# Mutating a minibinder against TEN1

The target was CST complex subunit TEN1 isoform X1, from Mormyridae.

Target sequence: MPVFLQKKKSSAREMLPEPGVFHFPWEISSVQEGAAVRTYGRLLSYQPEASEAVLSSQHLSVQYDITVHTAFVEPFLPLLHSHYIVLGDVERTEGDGVMVRARVLNCVDGINLALLQQAIMEQRHYLQERDGEAPVQPTAE

Starting binder sequence: GYSFIEIVVYIVEFFPFDVDDVKELAEDLGDDELVEALEKVKVKGIPSSDEEFNELIEKIMEIVEERPDISEKEKKWTKLQLKAFLKNNQ

All structures here were modeled, not measured, so every effect on binding is a prediction.

## 1. Y10E

Y10E, in the binder's first helix, gave a large predicted loss relative to the starting design, which remained the baseline. The tyrosine had rested against target P19 and R38 and hydrogen-bonded to the arginine. Glutamate formed a salt bridge with R38 but gave up the packing. The charge pair apparently could not replace the surface covered by the ring.

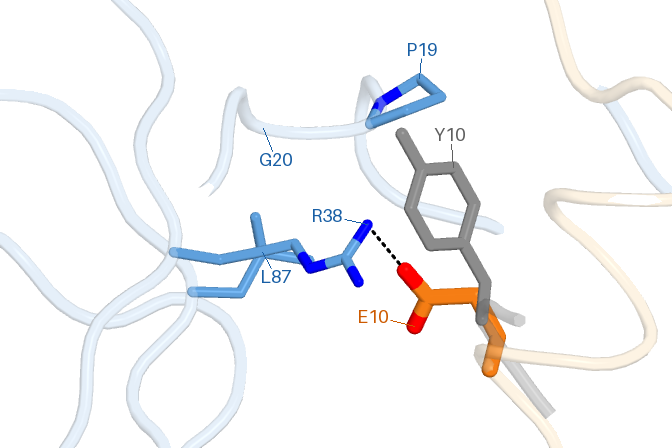
Y10E near target P19, R38 and L87, with the old side chain in gray, the new one in orange and target residues in blue. Only one of the repeated predictions is pictured each time, with dashes for its possible hydrogen bonds; the discussion ignores those that don't recur across predictions.

## 2. N88P

N88P was predicted to be tolerated, with no real change, and was not kept. Neither asparagine nor proline at this loop position near the binder's C-terminus made lasting contact with the target.

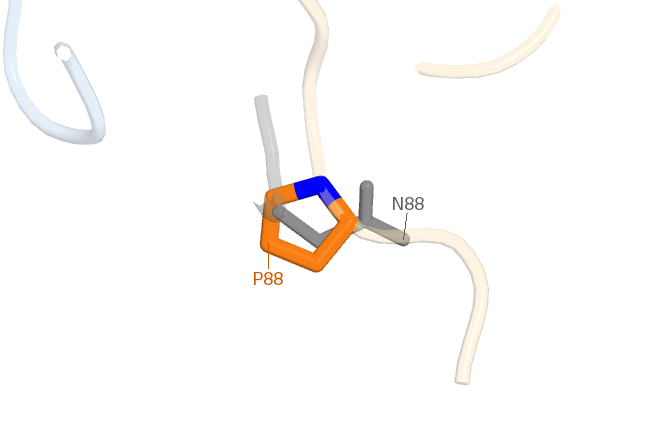
N88P, with no target residue close enough to draw.

## 3. Y10F/D32N/W77S

The predicted effect of Y10F/D32N/W77S was strongly negative, and the baseline stood. Without its hydroxyl, binder residue 10 lost the hydrogen bond to target R38, and its ring moved to target L16 and P17. In the binder's fifth helix, serine still reached target E122 and Q123, but offered far less surface than tryptophan. Binder residue 32, in the third helix, stayed off the interface. Either aromatic mutation could have been costly.

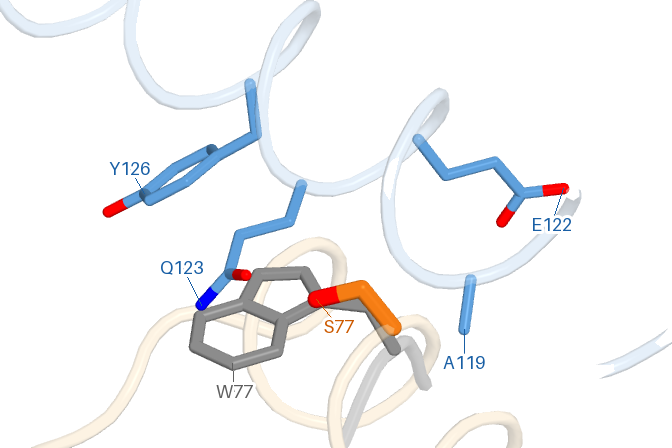
W77S beside target A119, E122, Q123 and Y126.

## 4. E13M/F14I/Q90M

E13M/F14I/Q90M was expected to be a weaker binder and was dropped. In the binder's first helix, methionine traded the salt bridge with target R38 for packing against target R38, I85 and L87, while keeping the backbone hydrogen bond to target N106. F14 had touched target L16, P17 and L87, whereas isoleucine met only target V104. The binder's terminal residue 90 made no steady contact in either form. The pose also shifted, making the loss hard to assign.

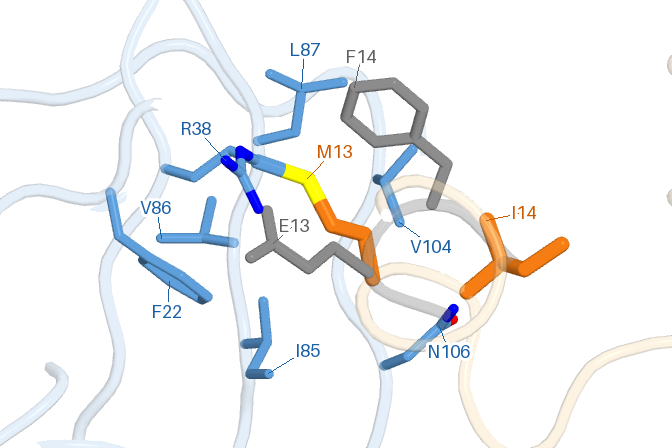
E13M/F14I among target R38, I85, L87, V104 and N106.

## 5. F85E

F85E was predicted to be very damaging and was discarded. From the binder's fifth helix, phenylalanine had covered a hydrophobic patch formed by target I85, V108 and I111. Glutamate reached only the first of these. Placing a carboxylate against aliphatic side chains probably cost hydration without supplying a polar partner.

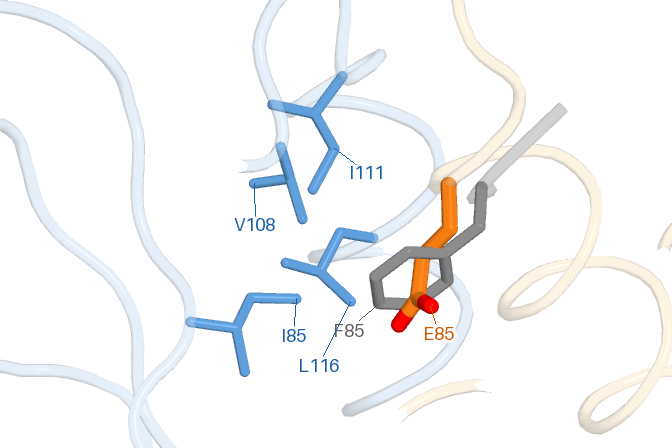
F85E facing target I85, V108 and I111.

## 6. E74F

E74F was far inferior by the score and was not adopted. The glutamate, in the binder's fifth helix, had lain against target Y126. An aromatic ring can in principle pair with tyrosine, but this complex could not be modeled reliably, so no contacts were available to explain the result.

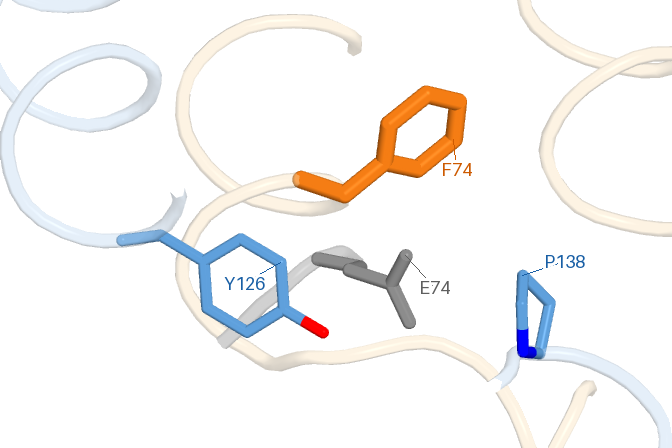
E74F laid onto the baseline's pose, near target Y126 and P138.

## 7. D69E/K76R/Q81H

D69E/K76R/Q81H brought a predicted gain and became the baseline. In the binder's fifth helix, arginine kept the lysine's salt bridge with target E122 and added packing against it. Glutamine had touched target A119, while histidine also reached target L116. Binder loop residue 69 remained away from the target.

Elsewhere, binder D21 met target L16, binder W77 met target A119, and binder K87 hydrogen-bonded to the backbone of target D109. Fuller coverage of the target's helix plausibly helped, although no mutation was tested alone.

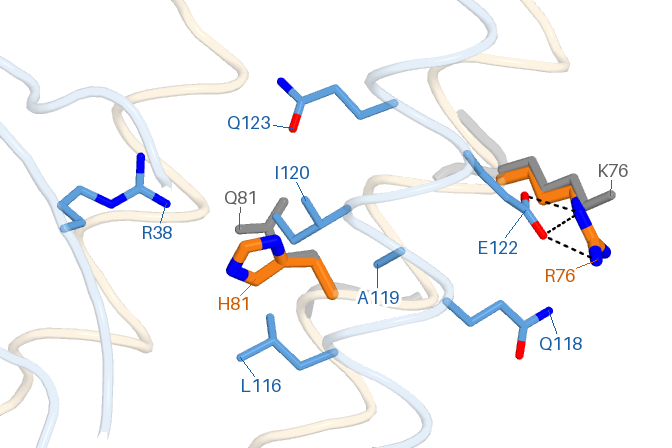
K76R/Q81H along target L116, A119 and E122.

## 8. F14T/E74F/W77Y

A large predicted loss followed F14T/E74F/W77Y, leaving the baseline unchanged. By this stage, binder F14 sat among target R38, I85, L87 and V104. The small, polar threonine only grazed target P17, L87 and N106. Tyrosine at binder position 77 kept target Q123 but lost A119 and E122, while binder F74 touched target Y126, as glutamate had.

The pose shifted, and binder E13 lost its backbone hydrogen bond to target N106. Shrinking two aromatic anchors was a likely cause, though E74F had also fared badly alone.

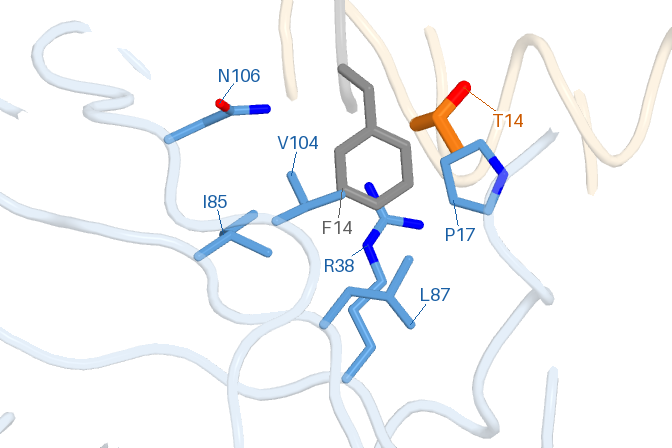
F14T near target R38, I85, L87 and V104.

## 9. K73L/F85G

For K73L/F85G the predicted effect was negative, and neither mutation was kept. In the binder's fifth helix, leucine preserved the contact with target Y126 but could not form the lysine's salt bridge with target E129. Glycine left the hydrophobic patch almost bare, just brushing target I111, and it is also a poor helix former. Both mutations removed interactions, so either could have contributed.

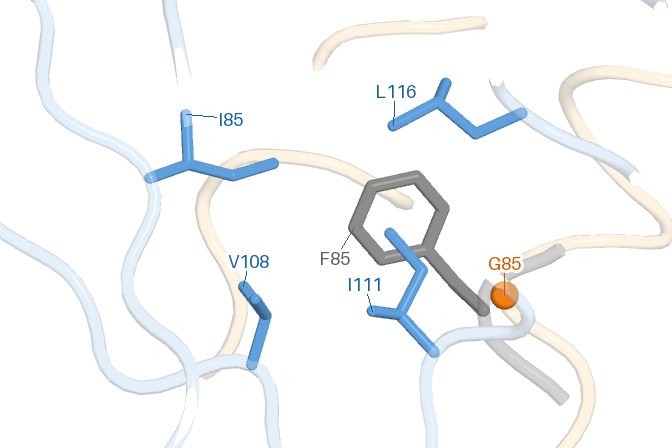
F85G opposite target I85, V108 and I111.

## 10. V9A/K73R/F85L

V9A/K73R/F85L was expected to be a much weaker binder and was set aside. Binder R73 retained the contacts with target Y126 and E129. Binder L85 reached target V108 and I111 but missed I85, and V9A, in the binder's first helix, removed a marginal contact with target R38.

Incomplete coverage of the hydrophobic patch may have mattered. However, the design with glycine at position 85 had suffered less, so these contacts did not explain the size of the loss.

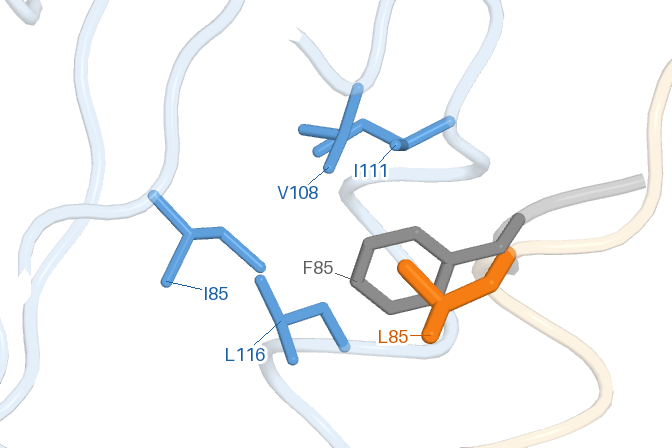
F85L against target I85, V108 and I111.

## 11. S3N/L80I

S3N/L80I was predicted to be advantageous, and both mutations entered the baseline. In the binder's fifth helix, leucine had contacted target Q118 and A119. Isoleucine kept both and added target L115, suggesting that its branching suited this surface. Binder loop residue 3 made no lasting contact, but its neighbor Y2 gained one with target E18, so the benefit could have come from either mutation.

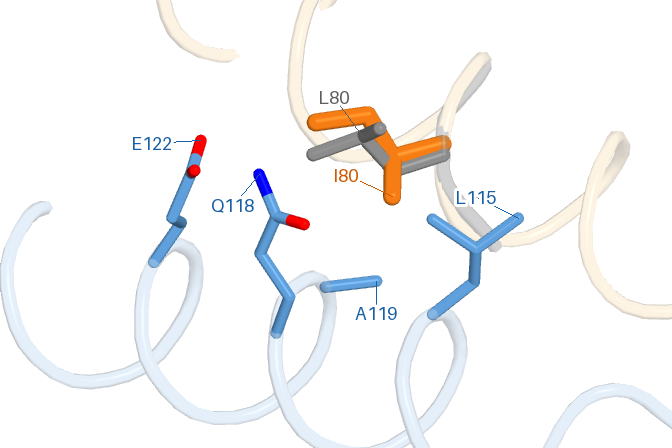
L80I beside target L115, Q118 and A119.

## 12. H81Y

H81Y was inferior by the score, so histidine stayed. Tyrosine kept the contacts with target L116 and A119, added target I120 and hydrogen-bonded to target R38. However, binder F14 lost target R38 and I85, and binder Y2 lost target E18. The longer side chain may have gained its contacts by disturbing others.

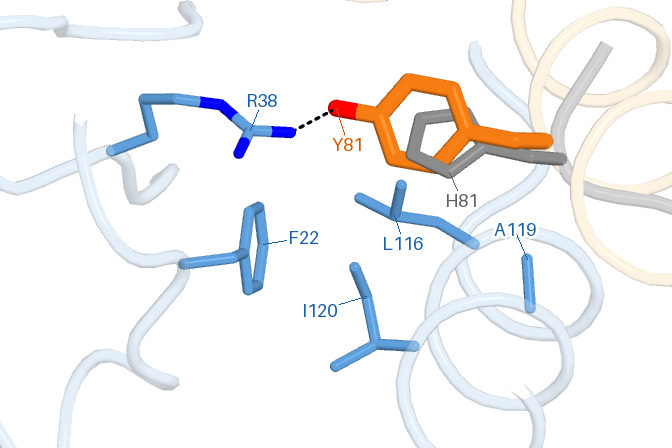
H81Y among target R38, L116, A119 and I120.

## 13. H81A

H81A produced a large predicted loss and was also discarded. Alanine no longer reached target L116 and scarcely met A119. Binder E6 lost its contact with target P19, and binder F15 lost a backbone hydrogen bond to target N106. Together with H81Y, this suggested a site suited to intermediate size, which alanine underfilled and tyrosine crowded.

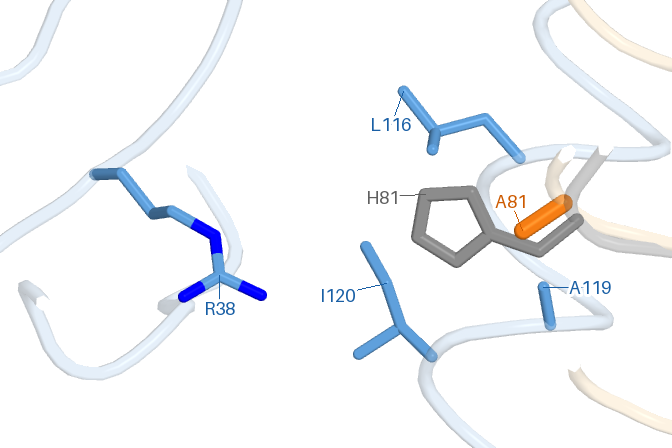
H81A near target L116, A119 and I120.

## 14. D31Y

D31Y was superior by the score and became the baseline. Neither side chain at this binder loop position engaged the target steadily, and the only contact change was a lost hydrogen bond between binder E74 and target Y126. The contacts did not explain the improvement.

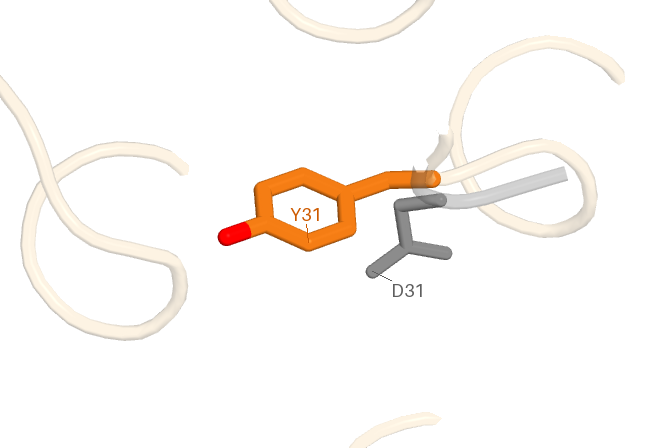
D31Y, with no target residue within drawing range.

## 15. I70L

The predicted effect of I70L was neutral, and isoleucine was retained. This exchange of hydrophobic isomers lay in the loop before the binder's fifth helix, where neither had a stable target partner.

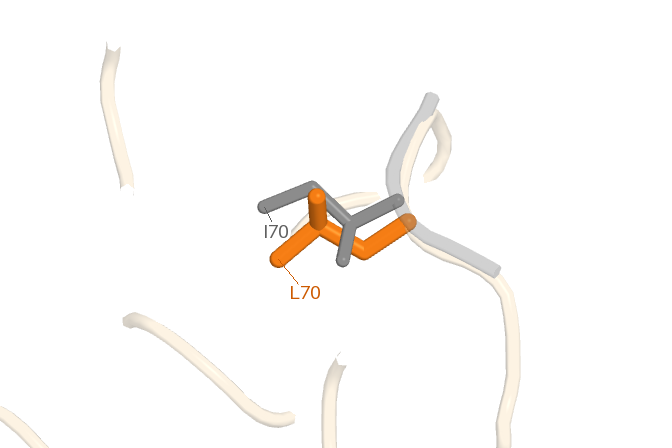
I70L, with no target residue near enough to show.

## 16. S71P

S71P was predicted to be damaging and was not carried forward. In the same binder loop, serine had only skimmed target Y126, whereas proline settled against it. Binder W77 gained target A119, but binder E74 lost target Y126 and binder D21 lost target L16. Proline restricts the backbone and may have unsettled the start of the adjoining helix.

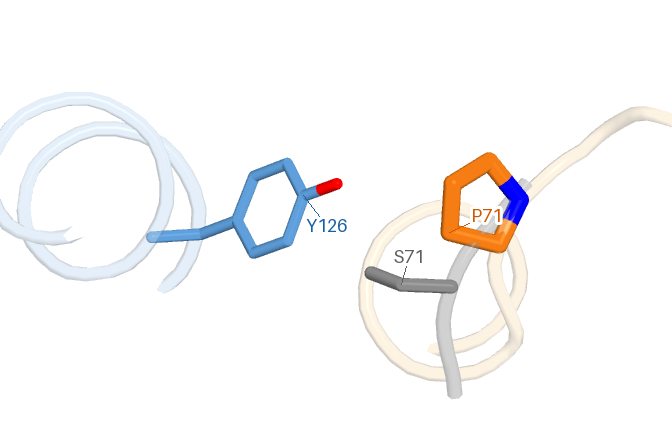
S71P next to target Y126.

## What this target wants from a binder

The best design was design 14, carrying S3N/D31Y/D69E/K76R/L80I/Q81H. It was far superior to the starting design by the score, and its interface was modeled with confidence.

Final binder sequence: GYNFIEIVVYIVEFFPFDVDDVKELAEDLGYDELVEALEKVKVKGIPSSDEEFNELIEKIMEIVEERPEISEKEKRWTKIHLKAFLKNNQ

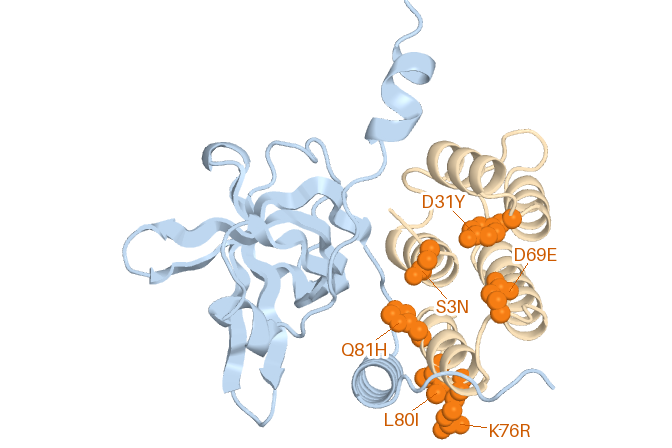
The final complex, with the target in pale blue, the binder in pale orange and side chains that differ from the start as orange spheres.

The predictions favored aromatic anchors on the target's hydrophobic surfaces. Binder Y10 finished against target L16, P17 and L87, binder F14 against the strand residues R38, I85, V86, L87 and V104, and binder F85 against target I85, V108 and I111. Glutamate at position 10 or 85 was enough for a large predicted loss. The evidence for F14 came only from combined mutations.

Along the target's helix, the favored binder had a large ring at 77 over E122 and Q123, a branched hydrophobe at 80 over L115, Q118 and A119, and a medium-sized histidine at 81 over L116 and A119. It also paired charges, with binder E13, K73 and R76 meeting target R38, E129 and E122, respectively. Backbone hydrogen bonds tied binder E13 and F15 to target N106, and binder A84 to target N112.

The predictions argued against shrinking the aromatic anchors, putting charge on the hydrophobic patch, and placing alanine or tyrosine at binder position 81, phenylalanine at 74 or proline at 71. They favored judging each new contact by what happened across the rest of the interface.